The target is an amidophosphoribosyltransferase from an unclassified planctomycete, possibly one domain of a longer protein; the name belongs to an enzyme of purine synthesis. The binder is a nanobody of 113 residues. Each chain is numbered sequentially from its first residue, so the nanobody's numbers follow no antibody scheme.

Target sequence: MASFLPDGSVCPACRHRPPPWERATVLGDYRSQPVLREWILPLKHGGRRDLAEVLGRALAHRIPEARLPAPDSTPGEQRTLLVPVPLHPWRRLERGHDQARLLALALSLASGIPFQALLRRTRDTPPQGEPWAPPRARNVRDAFTLAHGPWKALGNALSPPPLAGRTVLLVDDVITSGTTAAACTKCLLRAGAERVELLALARAGA

Starting nanobody: DVQLQASGGGSVQAGGSLRLSCVASQNISRFSTLGWYRQVPGSQRERVALIAEGLTFYAGSVEGRFTISRDNAKNSIYLQMNNLKPEDSAVYYCRASSDDTYWGQGTQVTVSS

Predicted structure:
């Protein structure tokens, strides 16, 4: 897992194994900053939209100006895109909400950067032949693809605008090992994104 | 295609109020983000108030004075503007977006001191 400093730079110990993303930006550290934890937990468990607005606005102030949209540009011409890490379907059933999506929307409103839920977990259905398989039987490391499901079926096409030339700001609430972020990043890069950067409320140390 | 028709602009003295309306030709529930922008001639168009999935955003200069709302049954987006100041004078544009972006034609707001 890549470690990063509060300014988003890669820590010296991580230079040997660089992450696939270009940089990561957080508000702080989950374990050493209990005030930050006290704000994140109600978002995770209660889906508090007011907290998503406050925390999203705070995180949006950390986005480099070079990533902000030009005032006269249209969404199809935007070089930067906010993409949430998709919630595992079993966690969505457990929680009833998607905090990374809420945070990415709040960031979009505060920053003007367009939002797209481009990523889907490839194991959204039970394994073929074993419908009772445990919900957490699958490793999340290699389980992401671009979304093309019910949006296309309803004629609301995700005709994906090409990702070529675009920077994706990948959004999650807390980054732990970085395994999920790395898998999402690799998926986006394979799909043509020029670069991927992370935005999260917090990192949790090793 | 989607058409947005903005109205409700006009002249008012400082401290007054106006309510802008924007009527869409299609169901506004299909859009992920709805909102209002404003532009003074010679300047860049700026975000004023946005709404998406129950989340709101207000520019710092209007927070506490302006309120965005929507009425899905009337396919309408509103901007209630209270305690208006001369620096609020601009052309106000409504915007609706999902994969594509649509703009209204604008409505002039003029606040005199």
């Amino acid at each position: 897992m890549a470690s990063f400093l509060p300014d988003g730079s890669v820590c010296p110990a991580c230079r040997h194994r660089p992450p696939p993303w270009e940089r990561a930006t957080v508000l702080g550290d989950y374990r050493s900053q209990p005030v930050l934890r006290e704000w994140i937990l109600p978002l995770k468990h209660g889906g508090r939209r007011d907290l998503a607005e406050v925390l999203g606005r705070a995180l949006a102030h950390r986005i480099p100006e070079a990533r902000l949209p030009a005032p006269d540009s249209t969404p199809g011409e935007q070089r930067t895109l906010l993409v949430p890490v998709p919630l595992h379907p079993w966690r969505r059933l457990e929680r009833g909400h998607d905090q990374a999506r809420l945070l990415a929307l709040a960031l979009s409103l505060a920053s003007g950067i367009p939002f797209q839920a481009l990523l889907r977990r490839t194991r959204d259905t039970p394994p073929q032949g074993e419908p009772w398989a445990p919900p957490r039987a699958r490793n999340v490391r290699d389980a992401f693809t671009l979304a093309h499901g019910p949006w296309k079926a309803l004629g609301n096409a995700l005709s994906p605008p090409p990702l070529a030339g675009r920077t994706v700001l990948l959004v999650d609430d807390v980054i732990t090992s970085g395994t999920t972020a790395a898998a999402c990043t690799k998926c986006l890069l394979r799909a043509g994104a020029e670069r991927v950067e992370l935005l999260a409320l917090a990192r949790a140390g090793a | 295609d989607v058409q947005l028709q903005a109205s409700g602009g006009g002249s008012v003295q400082a401290g007054g109020s106006l309510r802008l309306s924007c009527v869409a030709s299609q169901n506004i529930s299909r859009f992920s983000t709805l909102g209002w922008y404003r532009q003074v001639p010679g300047s860049q168009r700026e975000r004023v108030a946005l709404i998406a999935e129950g989340l709101t955003f207000y520019a710092g200069s209007v927070e506490g004075r302006f309120t965005i709302s929507r009425d899905n049954a009337k396919n309408s987006i509103y901007l209630q503007m209270n305690n208006l100041k001369p620096e609020d004078s601009a052309v106000y544009y409504c915007r609706a977006s999902s994969d594509d972006t649509y703009w209204g034609q604008g409505t002039q707001v003029t606040v005199s001191s």

The site combined a greasy helical surface, where the target's L105, L109 and A110 lay, with nearby arginines R49 and R101 and a loop containing P71 and P75. In the starting model, the binder's CDR2 covered the helices: L50, A52, L55 and F57 all touched L109, A110 or their neighbours, while E53 faced R101. Framework residue R47 hydrogen-bonded to the backbone of L109 and A110, Q44 rested on P71, and T101 in CDR3 met P75. Structures and outcomes here are all computed, not measured: they are likely, but unverified, predictions. The starting nanobody served as the first current lead.

Trial 1 made the substitution F57→V in the binder's CDR2. F57 had laid its aromatic ring against the target's L109 and A110. F57→V was predicted to be a loss for binding, and the current lead was kept. The model settled on no dependable placement for V57, so its contacts cannot be described. Valine's smaller, non-aromatic surface may have covered the helix less well.

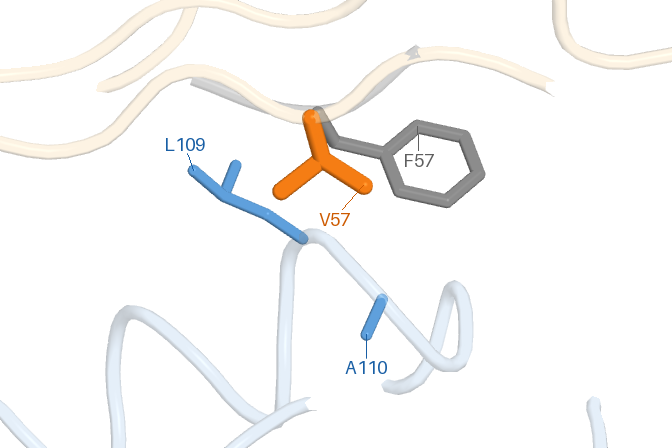
F57→V near the target's L109 and A110, modelled onto the earlier pose, with the old side chain gray, the new one orange and the target's residues blue. These views use one predicted model apiece and draw its polar contacts as dashes; the text goes by what most predictions agree on, which may be fewer bonds.

Trial 2 paired F57→A in CDR2 with D99→Y in CDR3. F57 had covered the target's L109 and A110, while D99 had only a marginal contact with the target's Q116. The pair was expected to weaken binding, and the current lead stayed. Neither new residue was placed reliably. Alanine offers far less surface than phenylalanine, a possible cause, but the trial could not separate the two effects.

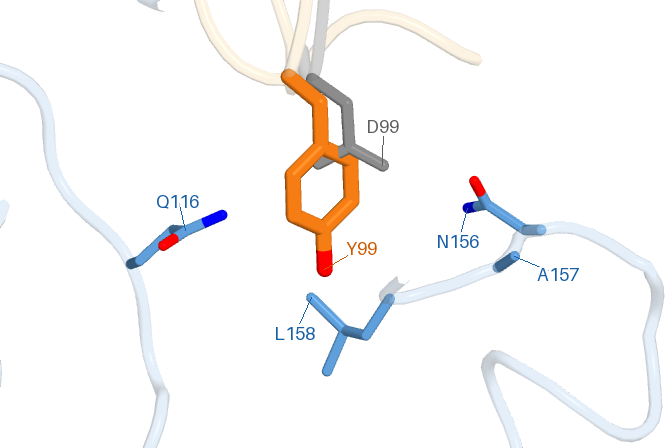
D99→Y near the target's Q116, N156, A157 and L158, modelled onto the earlier pose.

Trial 3 tested L50→F in CDR2, where L50 had packed against the target's L109. When the substitution was introduced into the current lead, predicted binding declined, and L50 was retained. No trustworthy position emerged for F50. The larger, rigid ring may not have suited the space that leucine filled.

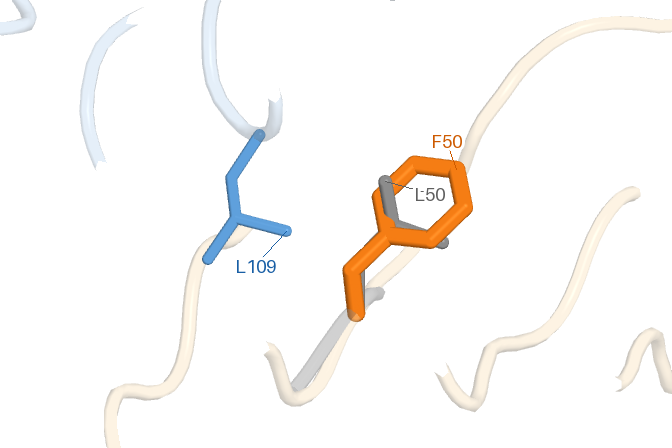
L50→F near the target's L109, modelled onto the earlier pose.

Trial 4 moved to CDR1 with T33→F. T33 had made only slight contact with the target's L109. My read on T33→F: probably a loss in affinity, by the model's prediction. The current lead did not change. The model gave no firm view of F33; its added bulk may have been hard to accommodate, even beside a greasy neighbour.

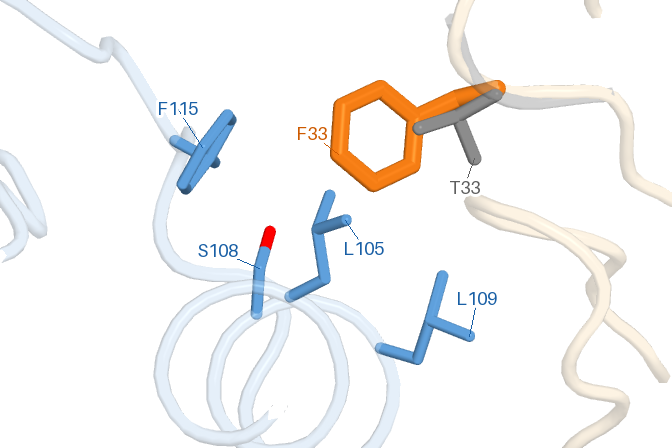
T33→F near the target's L105, S108, L109 and F115, modelled onto the earlier pose.

Trial 5 returned to CDR2 with F57→S, again replacing the ring that lay on the target's L109 and A110. Introduced into this binder, the substitution was predicted to impair binding to the target, so F57 remained in the current lead. The new contacts were left unresolved. Serine is small and polar, and probably a poor substitute on a nonpolar surface.

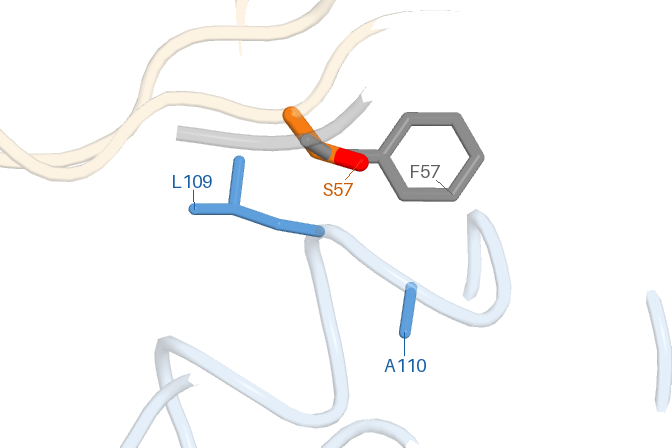
F57→S near the target's L109 and A110.

Trial 6 combined T33→R in CDR1 with D99→E in CDR3. T33 had lightly touched the target's L109, and D99 had done the same with Q116. Together, T33→R and D99→E were predicted to be a loss for binding; the current lead was unchanged. With neither residue confidently placed, the contacts do not explain the result. A long, charged arginine beside a leucine is one possible cause, but the glutamate cannot be excluded.

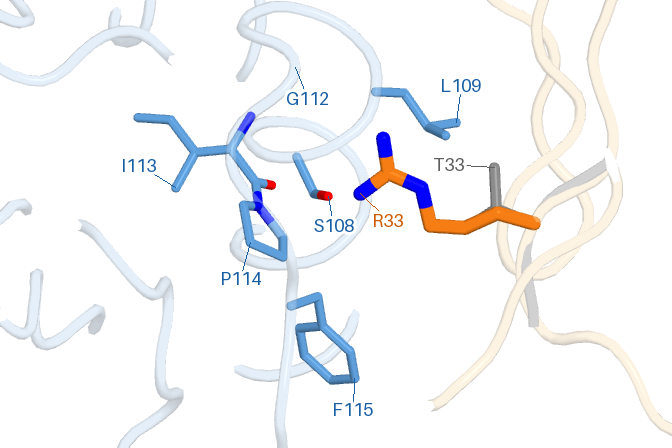
T33→R near the target's S108, L109, G112, I113, P114 and F115, modelled onto the earlier pose.

Trial 7 made two CDR2 substitutions, L50→Y and T56→N. L50 had packed on the target's L109, and the backbone of T56 had hydrogen-bonded to the target's E53. The pair was expected to weaken binding, and neither change was carried forward. The model could not fix either residue in place. Tyrosine's size and polar hydroxyl may have suited the leucine position poorly, though the share due to N56 is unknown.

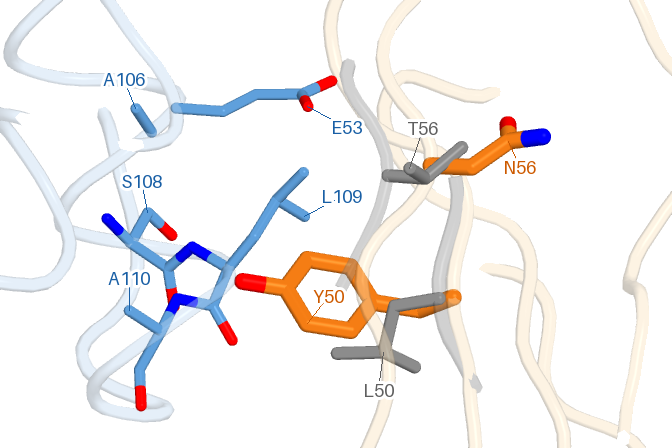
L50→Y and T56→N near the target's E53, A106, S108, L109 and A110, modelled onto the earlier pose.

Trial 8 examined E53→T in CDR2. The binder's E53 had formed a salt bridge with the target's R101, packed on L105 and made a backbone hydrogen bond to R49. When E53→T entered the current lead, predicted binding declined, and the glutamate was kept. T53 had no reliable placement. Threonine carries no charge, so it could not replace the salt bridge, which is the likeliest reason.

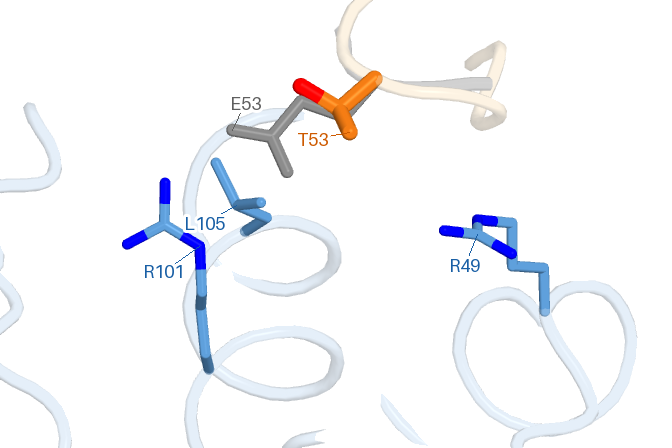
E53→T near the target's R49, R101 and L105, modelled onto the earlier pose.

Trial 9 placed the largest natural side chain at position 50 of the binder, L50→W, in place of the leucine on the target's L109. My read on L50→W: probably a loss in affinity, again as a prediction. The current lead stood. W50's contacts stayed uncertain, but excess bulk is a reasonable suspicion.

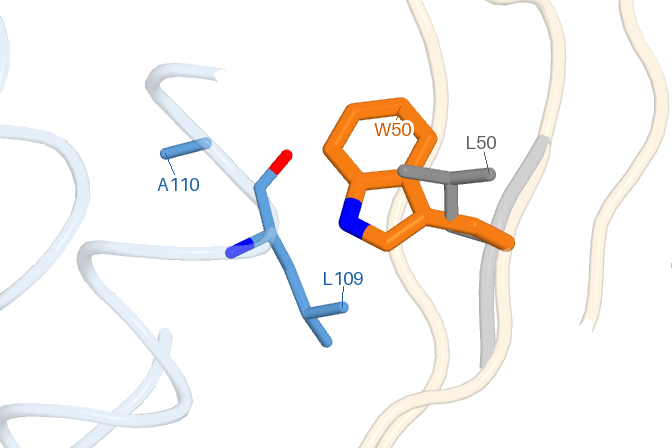
L50→W near the target's L109 and A110, modelled onto the earlier pose.

Trial 10 substituted T56→F in CDR2. T56's recorded contact was a hydrogen bond from its backbone to the target's E53. Introduced into this binder, T56→F was predicted to impair binding to the target, and T56 was retained. F56 could not be placed with confidence. A large aromatic group may have disturbed the local fit.

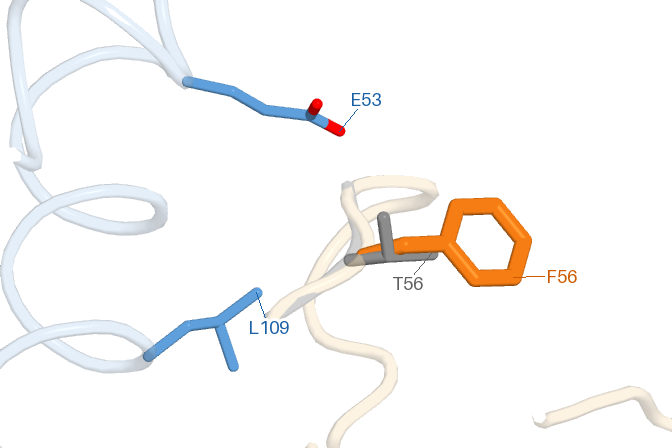
T56→F near the target's E53 and L109, modelled onto the earlier pose.

Trial 11 joined T56→G with F57→Y, neighbours in CDR2. T56 had given the target's E53 a backbone hydrogen bond, and F57 had covered L109 and A110. The pair was predicted to be a loss for binding, leaving the current lead as it was. Neither replacement settled into a dependable position. Glycine's flexibility and tyrosine's extra hydroxyl are both possible causes, and the trial does not choose between them.

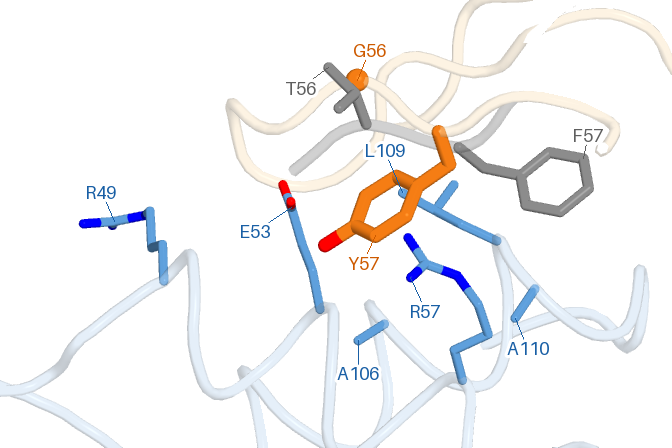
F57→Y and T56→G near the target's R49, E53, R57, A106, L109 and A110, modelled onto the earlier pose.

Trial 12 made a smaller change at the same CDR2 position, T56→S, where the old residue's backbone had bonded to the target's E53. T56→S was expected to weaken binding, and the threonine stayed. The model showed no clear arrangement for S56. Serine keeps the hydroxyl and loses only a methyl group, so the known contacts do not explain the decline.

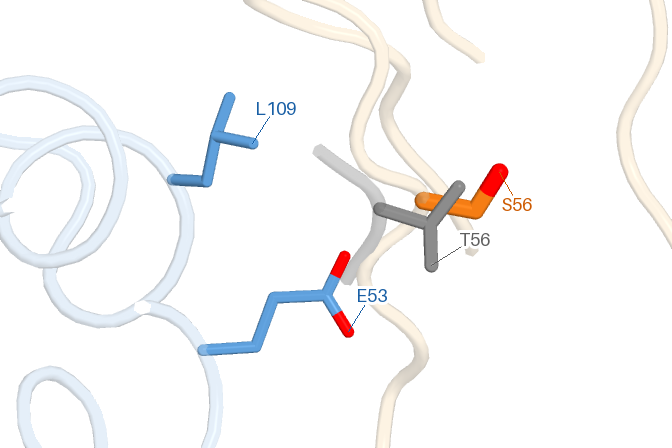
T56→S near the target's E53 and L109, modelled onto the earlier pose.

Trial 13 substituted A52→G in CDR2. A52's methyl group had rested on the target's L109. When A52→G was introduced into the current lead, predicted binding improved, and the G52 design became the new lead. G52 itself made only faint contact with the target's L105 and L109, but the whole pose shifted. The binder's S32 now packed on F115 and hydrogen-bonded to its backbone, and T33 packed on L109. In exchange, E53 lost its packing on L105, and T56 its hydrogen bond to the target's E53. Removing the methyl may have allowed this closer fit elsewhere.

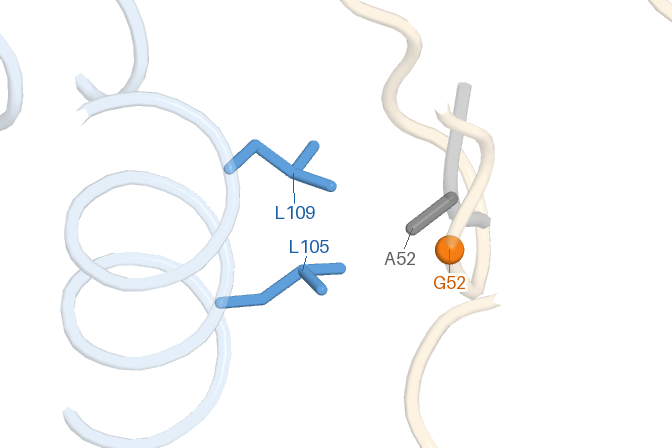
A52→G near the target's L105 and L109.

Trial 14 introduced D99→Y alone, now in the G52 lead. In the shifted pose, the backbone of D99 hydrogen-bonded to the target's Q116 and R166. My read on D99→Y: probably a large gain in affinity, as predicted, and Y99 joined the current lead. The two backbone bonds remained, while the new side chain packed on L81, W151 and L163 and hydrogen-bonded to the backbone of P162. Bonds from the binder's S98 to F115 and from D100 to G76 were lost. The broad aromatic surface among nonpolar target residues probably outweighed them.

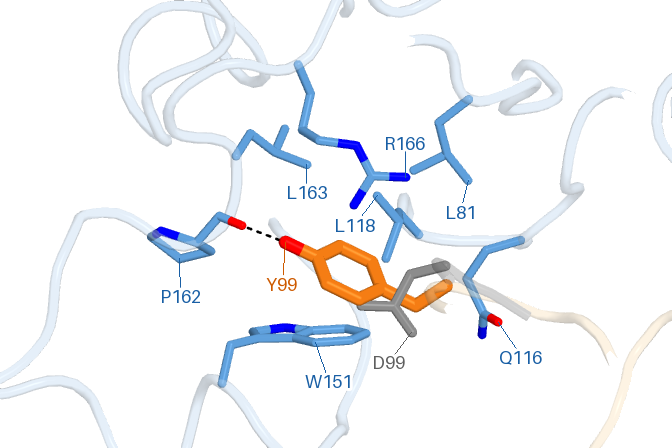
D99→Y near the target's L81, Q116, L118, W151, P162, L163 and R166.

Trial 15 tested S98→G in CDR3. S98 had only light contacts with the target's L81, P114, F115 and Q116. Introduced into this binder, S98→G was predicted to have no real effect on binding to the target, and the current lead kept S98. G98 made the same light contacts, while Y99 also packed on Q116. With so little riding on the serine side chain, its removal plausibly cost little.

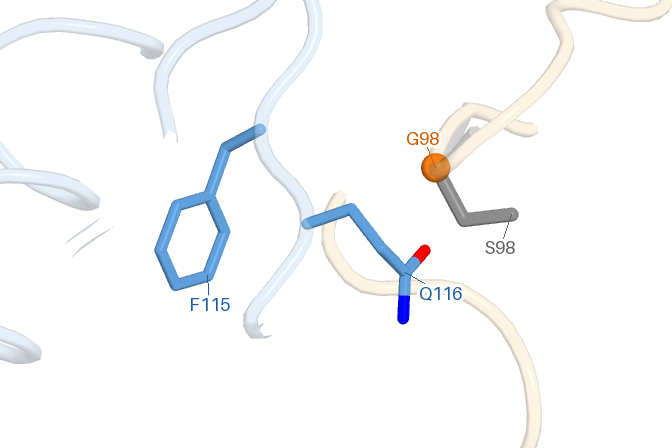
S98→G near the target's F115 and Q116.

Trial 16 tried S98→D at that lightly engaged position. S98→D was predicted to be binding-neutral, and it was not carried forward. The backbone of D98 hydrogen-bonded to the target's Q116, and Y99 packed on Q116 and P161, but Y99 gave up its own hydrogen bonds to Q116 and P162. These gains and losses may have roughly cancelled.

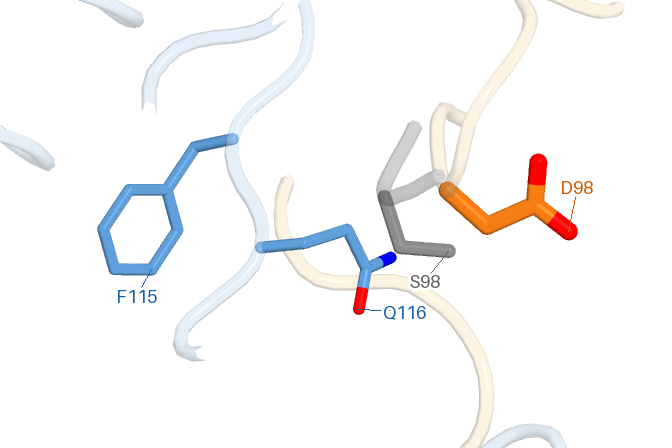
S98→D near the target's F115 and Q116.

Trial 17 combined S98→D with T101→I, both in CDR3. S98 was still only grazing the target, and T101 packed on the target's Q78. The pair was expected to improve binding, and both substitutions entered the current lead. I101 packed on P69, Q78 and P114, and its backbone hydrogen-bonded to Q78. D98 again bonded to Q116 through its backbone. Since S98→D alone had been neutral, the gain points towards I101's larger nonpolar surface, or to the two acting together; T101→I was not tested by itself.

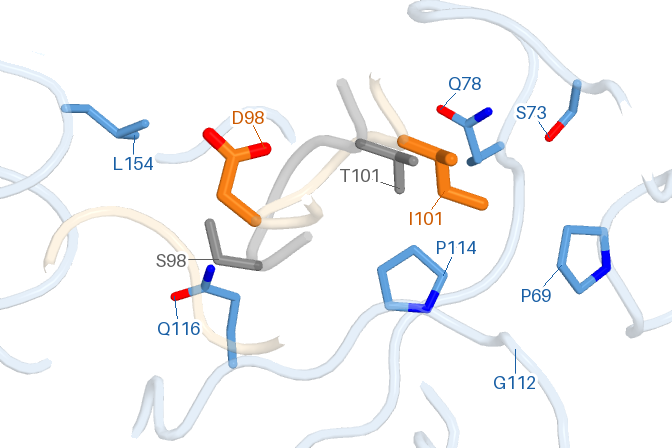
T101→I and S98→D near the target's P69, S73, Q78, G112, P114, Q116 and L154.

The design from trial 17 was the best overall, with a large predicted gain over the starting nanobody. It carries A52→G, S98→D, D99→Y and T101→I.

Final nanobody: DVQLQASGGGSVQAGGSLRLSCVASQNISRFSTLGWYRQVPGSQRERVALIGEGLTFYAGSVEGRFTISRDNAKNSIYLQMNNLKPEDSAVYYCRASDYDIYWGQGTQVTVSS

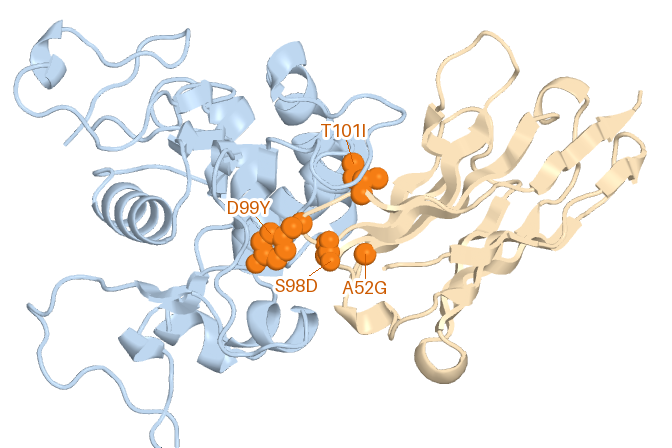
The whole final complex, with the target pale blue, the binder pale orange, and the side chains that differ from the start as orange spheres.

For this target, the predictions favor a binder that covers the helical surface with CDR2 and reaches the surrounding loops with CDR3. Position 57 carries much of the first task and favors phenylalanine on the target's L109 and A110: valine and serine each lost alone, alanine lost alongside D99→Y, and tyrosine remains unresolved because it came with T56→G. Position 50 favors leucine over phenylalanine or tryptophan, and probably over tyrosine. Position 53 favors an acidic residue facing R101, and position 52 favors glycine over alanine.

At position 33, threonine is the safer choice: phenylalanine lost alone, and arginine lost in a pair. Threonine is also favored at 56, but less securely, since every alternative was tested before the pose shifted and its hydrogen bond disappeared.

In CDR3, position 99 favors tyrosine, whose broad aromatic side chain suits the nonpolar pocket around L81 and P162. Position 98 tolerates serine, glycine or aspartate, and a nonpolar isoleucine at 101 looks promising among P69, Q78 and P114, with the doubt that it was tried only beside D98. What to avoid is trimming the aromatic ring at 57, adding bulk at 50 or 33, and removing the negative charge at 53.